# Nanobody mutations at a bacterial Hsp90 ATPase activator homologue

A tryptophan on a helix, among other aromatic residues, marked the site examined on the target, a bacterial Activator of Hsp90 ATPase homologue 1/2-like C-terminal domain-containing protein. All structures and binding outcomes were computational estimates, and none was measured.

Target sequence: MENSIHINTNIPAEPESVWQAITNPEHLNQIFEELQCHCEWTVGTKIQFTRQQDEHDLVVEKGEVIRVSAQNLLEYTSFPTQMGIEDDLENYIVVCYILLDNYDGTTHLSITQKGYNYVEGGLDRYIAAQKSWKKYLPKLIEHASNLNIKSKA

Starting nanobody: QVQLVESGGGLVQAGGSLRLSCAASGFTDDILATYWYRQAPGKEREWVAAIPYITGTTRYADSVKGRFTISRDNAKNTVYLQMNSLKPEDTAVYYCNVLVQVGPTMYVPYWGQGTQVTVSA

In silico complex, binder last:
Amino acid sequence: MENSIHINTNIPAEPESVWQAITNPEHLNQIFEELQCHCEWTVGTKIQFTRQQDEHDLVVEKGEVIRVSAQNLLEYTSFPTQMGIEDDLENYIVVCYILLDNYDGTTHLSITQKGYNYVEGGLDRYIAAQKSWKKYLPKLIEHASNLNIKSKA
Amino acid sequence: QVQLVESGGGLVQAGGSLRLSCAASGFTDDILATYWYRQAPGKEREWVAAIPYITGTTRYADSVKGRFTISRDNAKNTVYLQMNSLKPEDTAVYYCNVLVQVGPTMYVPYWGQGTQVTVSA
């Protein structure tokens, strides 16, 4: 049995707004409180998430982009740099966001996080992630809903 | 404001014992684990022990296995390091490090100011 995060929710926002909420550094900073994203979101590129501490940016998570399809799919590897565990590929999990347009002004968002059974401290990380999403999923939904990106025909 | 206060350091003769405490206050996010580190003069800071809060499975550096024990008192929000059979090479400033969950995949460390342990021959 695999310990994995599986979240499915409908967001009252079009796919572009949801995409901005999960990829745009300014929106990530607001949703995840002081988080700074250093991410090009191009396949094979490195990602870093930092938080400012005094005069330094502290790297709190890093990884690599696996797949990206704008407004549809974002998948990357994730490693917690401050946990004191070895930076080996075996200690990375995989985060995946899938966006599906409902064609009624809302978006179906699927969030998965897999690999907890194979990483050091995985059970603690998995249980903590479940609890953390209870706090942050509503913030993500609210932020995406407040974004008002209109398309003109 | 979040605070970590280490205490219990001091001067002890080789073979003696000390118990260090790390009291946490002001944290609103969940603490995932507490670690003890130490730093001797002129040396790099090194990991000593860990207690994860959910599983409780303690871990120790090889240099202290069998002599040091990490434990937690949830009611007092305090983590302890019991140090037995102390040796001169255990002389260092001991730091409490608390790892806090700040996102689904993100953790932030908080450090105490340290407490001096001196073991005389």

Residues were numbered sequentially along each chain, without an antibody numbering scheme. Mutations were made in the nanobody's binding loops (CDRs), and each candidate was compared with the current lead, initially the starting sequence.

## Loop contacts with the target helices

Candidate 1 combined I to H at position 54, T to A at 55, G to N at 103 and P to K at 109, and was predicted to bind far more weakly. No reliable pose emerged to explain why, although alanine lacked the hydroxyl with which binder T55 had hydrogen-bonded to target D124.

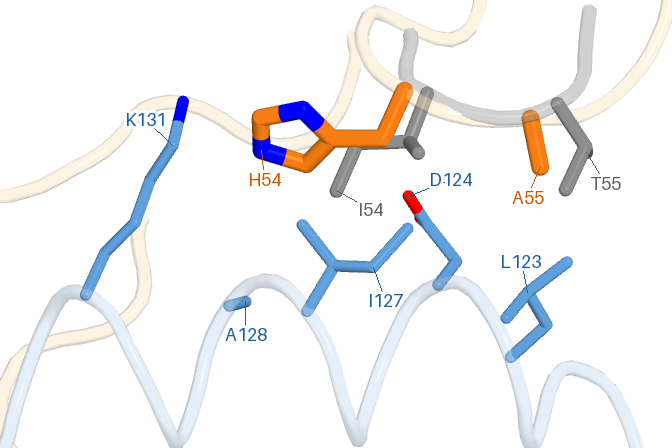
Binder mutations I to H at 54 and T to A at 55 near target L123, D124 and I127, with old side chains gray, new ones orange and target residues blue. In every panel, a dashed line is a polar contact in that particular model; the text follows the consensus of the predictions, so the two can differ.

In candidate 2, L to W at position 32, Y to F at 35, V to P at 102 and G to F at 103 were together expected to hurt. The new rings at 32 and 103 reached target M83 and Y136, respectively. However, position 35 lost its hydrogen bond to the target M83 backbone, and 103 lost its bond to target S132.

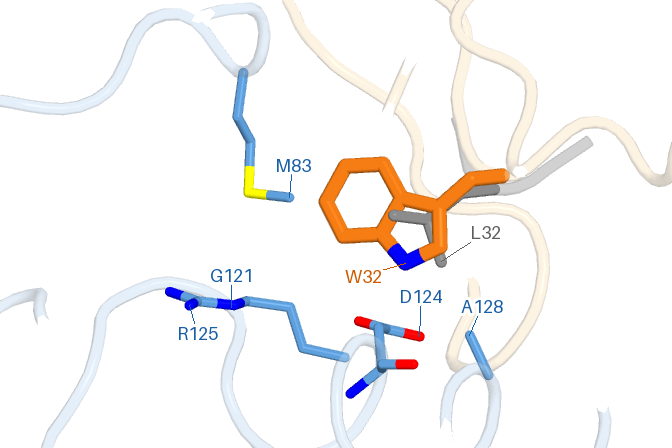
L to W at binder position 32, with target M83, D124 and R125.

Candidate 3 carried Y to F at position 35, R to Y at 59, P to I at 104 and P to Y at 109, which were predicted to destabilize the complex severely. Its pose was too uncertain to interpret. Among other changes, it removed the charge that had paired binder R59 with target E120.

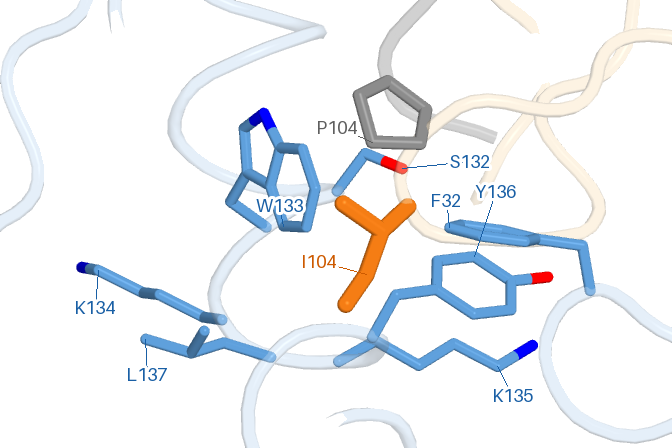
P to I at binder position 104, overlaid on the earlier pose, with target F32, S132 and W133.

Candidate 4, with I to Y at position 54 and V to L at 108, was predicted to bind more tightly. Tyrosine kept the packing against target D124, I127 and A128 and added a backbone hydrogen bond to D124, while leucine reached target Q53. Either larger side chain may have filled the interface better. Both were carried forward in the new lead.

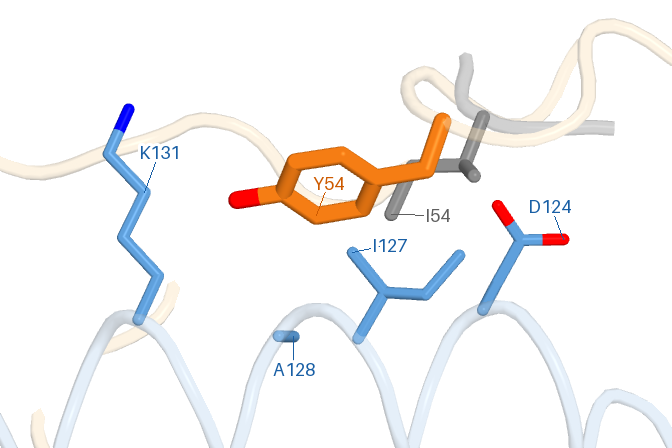
I to Y at binder position 54, with target D124, I127, A128 and K131.

## The strand face and the aromatic cluster

Candidate 5 introduced D to E at position 30, P to Y at 52, V to I at 102 and P to G at 109, a set predicted to stabilize the complex. Binder Y52 extended beyond target D124 to M83 and G121, I102 added target V60, and binder Y35 hydrogen-bonded to the target G84 backbone. These gains apparently outweighed the lost salt bridge from position 30 to target K131 and reduced packing at 108 and 109. This became the current lead, with all four mutations retained.

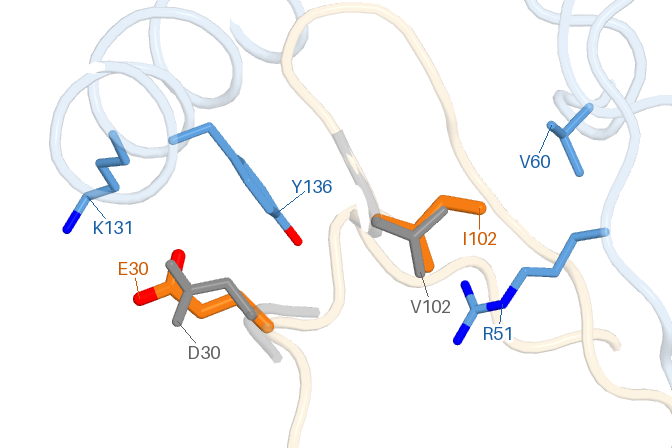
V to I at binder position 102 and D to E at 30, with target R51, V60, K131 and Y136.

Y to T at position 107 and L to M at 108, in candidate 6, were expected to make little difference. Methionine lay against target R51, Q53 and V60, which leucine had only grazed, and position 107 exchanged target P80 for M83. Binder Y35 lost target G84, possibly offsetting the gain, and the lead was unchanged.

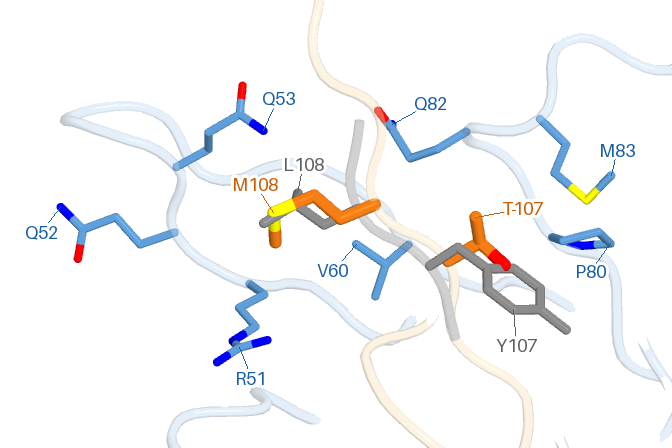
L to M at binder position 108 and Y to T at 107, with target R51, Q53, V60 and M83.

For candidate 7, Y to I at position 54 and P to Y at 104 were expected to hurt greatly. Isoleucine no longer reached target K131. Tyrosine at 104 hydrogen-bonded to target Y76 and Y97 but left S132, and binder Y35 and Y52 lost target G84 and M83, respectively. The bulky ring may have displaced the nanobody, though its effect was not isolated.

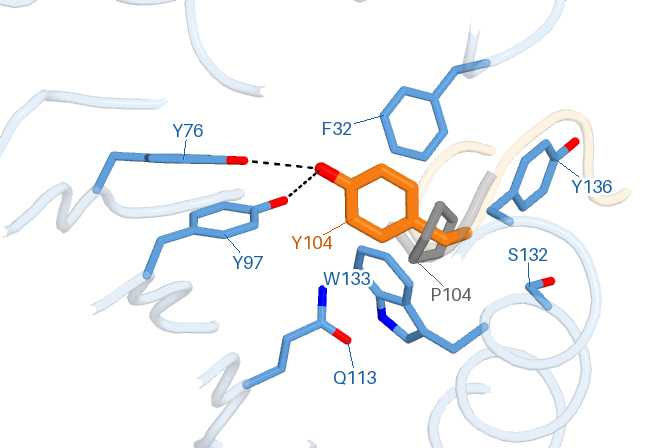
P to Y at binder position 104, with target F32, Y76, Y97 and W133.

Much weaker binding was predicted for candidate 8, which had L to R at position 32, T to L at 105, Y to T at 107 and L to H at 108. Leucine at 105 gained packing but could not replace threonine's hydrogen bond to target E61. Arginine left target D124 for A128 and the like-charged R125. Histidine's new hydrogen bonds to target R51 and Q53 apparently did not compensate.

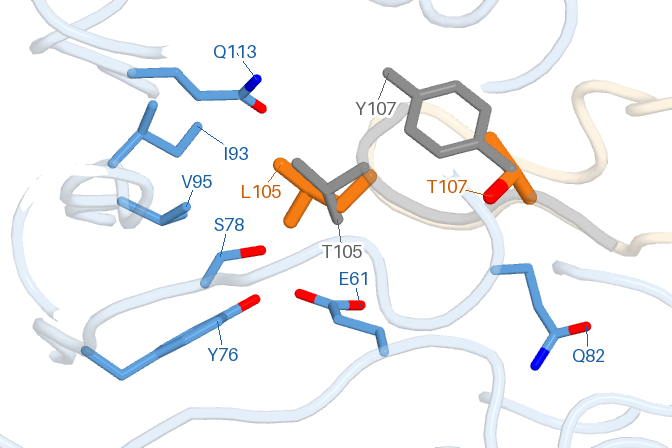
T to L at binder position 105 and Y to T at 107, with target E61, Y76, Q82 and V95.

## Target D124, M83 and the surrounding surface

Candidate 9 contained Y to W at position 35, Y to S at 52, Q to N at 101 and Y to R at 107, and strong destabilization was predicted. Asparagine and arginine hydrogen-bonded to target S132 and the R125 backbone, respectively. However, tryptophan lost target G84, and serine traded tyrosine's broad packing for a hydrogen bond to target D124. Binder L32 and Y54 also left D124, suggesting that added polar contacts could not replace close fit.

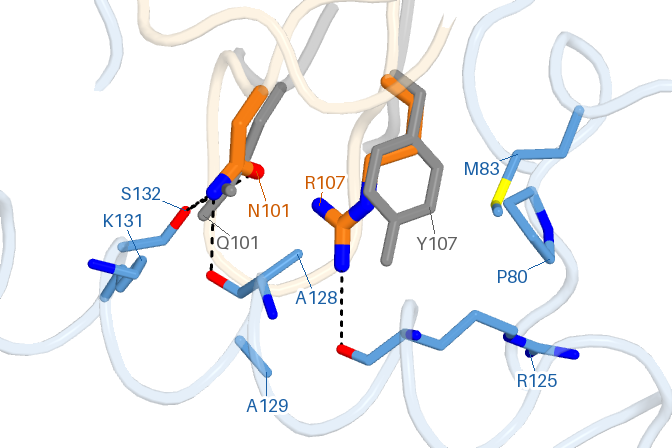
Y to R at binder position 107 and Q to N at 101, with target M83, R125, A128 and S132.

Candidate 10 paired T to P at position 55 with L to I at 108 and was predicted to bind much more weakly. Proline, lacking both a hydroxyl and a backbone NH, lost threonine's hydrogen bonds to target D124, and neighboring binder Y54 lost packing on the same helix. This seemed the likelier cause, since isoleucine gained contact with target Q53, L58 and V60.

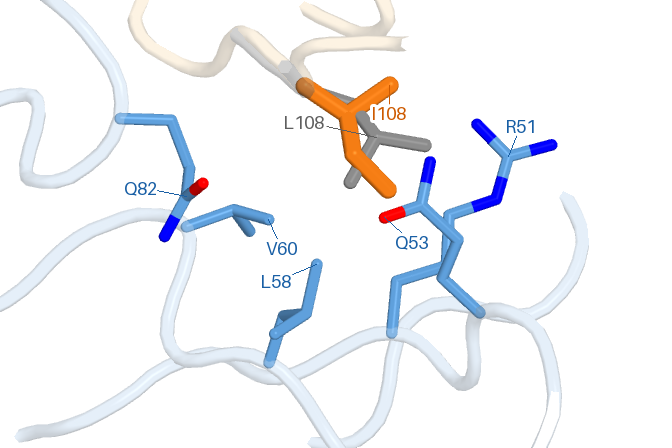
L to I at binder position 108, with target Q53, L58 and V60.

No appreciable change in binding was predicted for candidate 11, with L to F at position 32 and M to R at 106. Phenylalanine spread from target D124 to M83, R125 and A128. Arginine preserved methionine's packing, probably through its long aliphatic stem, and formed a salt bridge with target E61. The contacts did not explain the absence of a gain, and neither mutation was retained.

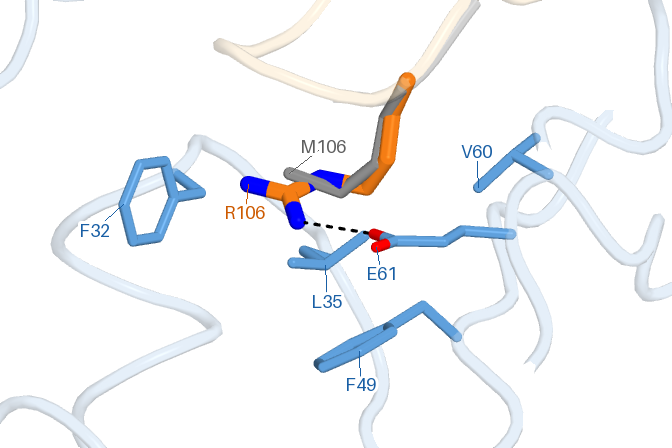
M to R at binder position 106, with target L35, F49, V60 and E61.

Candidate 12 combined L to Y at position 32, Y to N at 35, N to D at 97 and Y to F at 110, which were predicted to destabilize the complex. Tyrosine at 32 broadened its contacts, F110 stayed on target Q53, and D97 made no lasting contact. The short asparagine at 35 lost target M83 and G84, and binder Y52 lost M83 and G121, plausibly loosening this side of the interface.

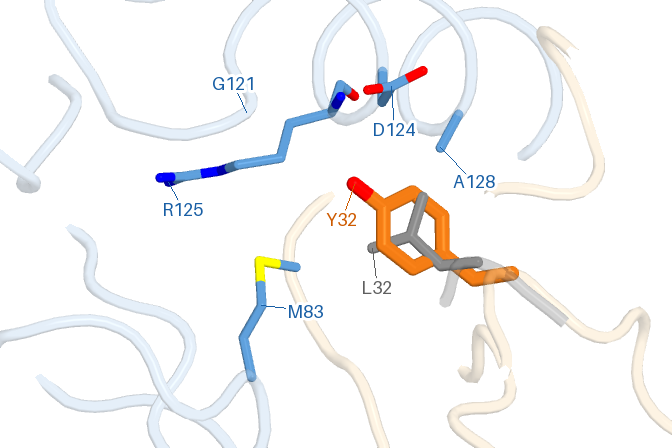
L to Y at binder position 32, with target M83, D124, R125 and A128.

## CDR3 and the helix bearing target W133

P to I at position 104 and Y to Q at 110 were expected to hurt in candidate 13. Isoleucine kept target F32 and W133 but exchanged S132 for L35 and F49, while glutamine only brushed target Q53. The nanobody shifted, and binder Y35 lost target G84. Proline's rigidity may have helped position the loop.

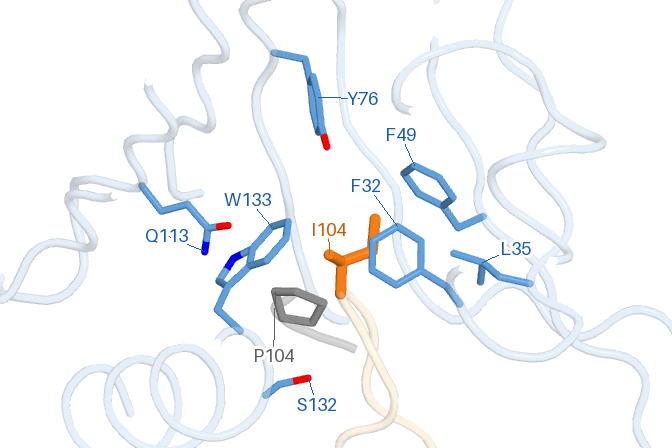
P to I at binder position 104, with target F32, L35, F49 and W133.

Candidate 14, with L to F at position 32, Y to F at 54, L to V at 99 and I to V at 102, was predicted to bind about as tightly as the current lead, which it did not replace. Phenylalanine at 54 reproduced tyrosine's contacts, suggesting that the hydroxyl was dispensable. Wider packing at 32 may have balanced the shorter valines, which lost target M83 (from 99) and V60 (from 102).

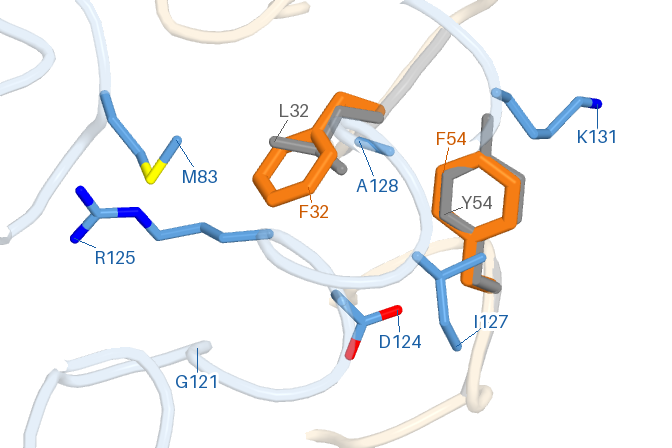
Y to F at binder position 54 and L to F at 32, with target M83, D124, I127 and A128.

In candidate 15, G to A at position 103 and P to F at 104 were predicted to weaken binding. Both new residues touched target Y136, and the backbone hydrogen bond to target S132 moved from 103 to 104. Binder Q101 lost S132 and binder Y35 lost target G84, suggesting that the added bulk disturbed contacts elsewhere.

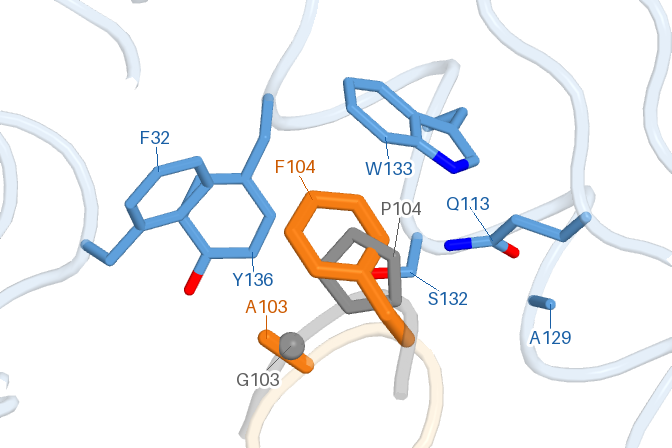
P to F at binder position 104 and G to A at 103, with target F32, S132, W133 and Y136.

## What the predictions favored at this site

Candidate 5 was the best design overall, with a confidently modelled interface and tighter predicted binding than the start. It differed by binder E30, Y52, Y54, I102, L108 and G109.

Final nanobody: QVQLVESGGGLVQAGGSLRLSCAASGFTDEILATYWYRQAPGKEREWVAAIYYYTGTTRYADSVKGRFTISRDNAKNTVYLQMNSLKPEDTAVYYCNVLVQIGPTMYLGYWGQGTQVTVSA

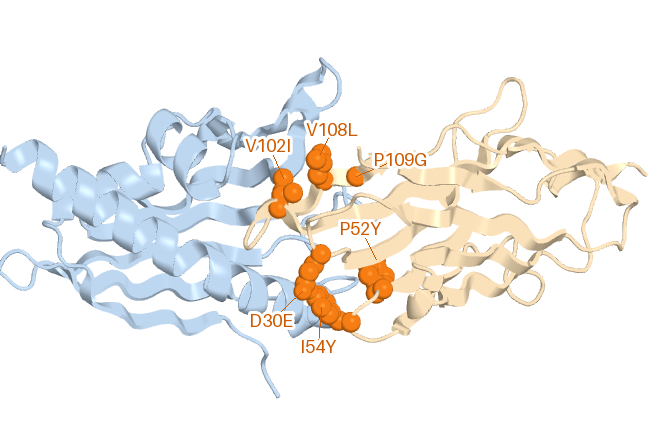
The final complex, with the target pale blue, the nanobody pale orange and side chains that differ from the start as orange spheres.

Because mutations were always combined, individual preferences remained inferences. Around target D124, the predictions favored aromatic rings at binder positions 52 and 54 and a small hydrogen-bond donor, threonine, at 55, with R59 pairing with target E120. Tyrosine at 35 suited the target M83–G84 loop, offering both packing and a hydroxyl.

In CDR3, they favored glycine at 103 and proline at 104 against target F32, S132 and W133, flanked by aliphatic I102 and by T105 hydrogen-bonded to target E61. Position 106 accepted a long side chain, methionine or arginine, and position 32 accepted leucine or phenylalanine. Every candidate that altered binder Y35, T55, G103 or P104 was predicted to bind more weakly, so the predictions argued against bulk at 103–104 and against gaining contacts at the expense of those with target D124 and the M83–G84 loop.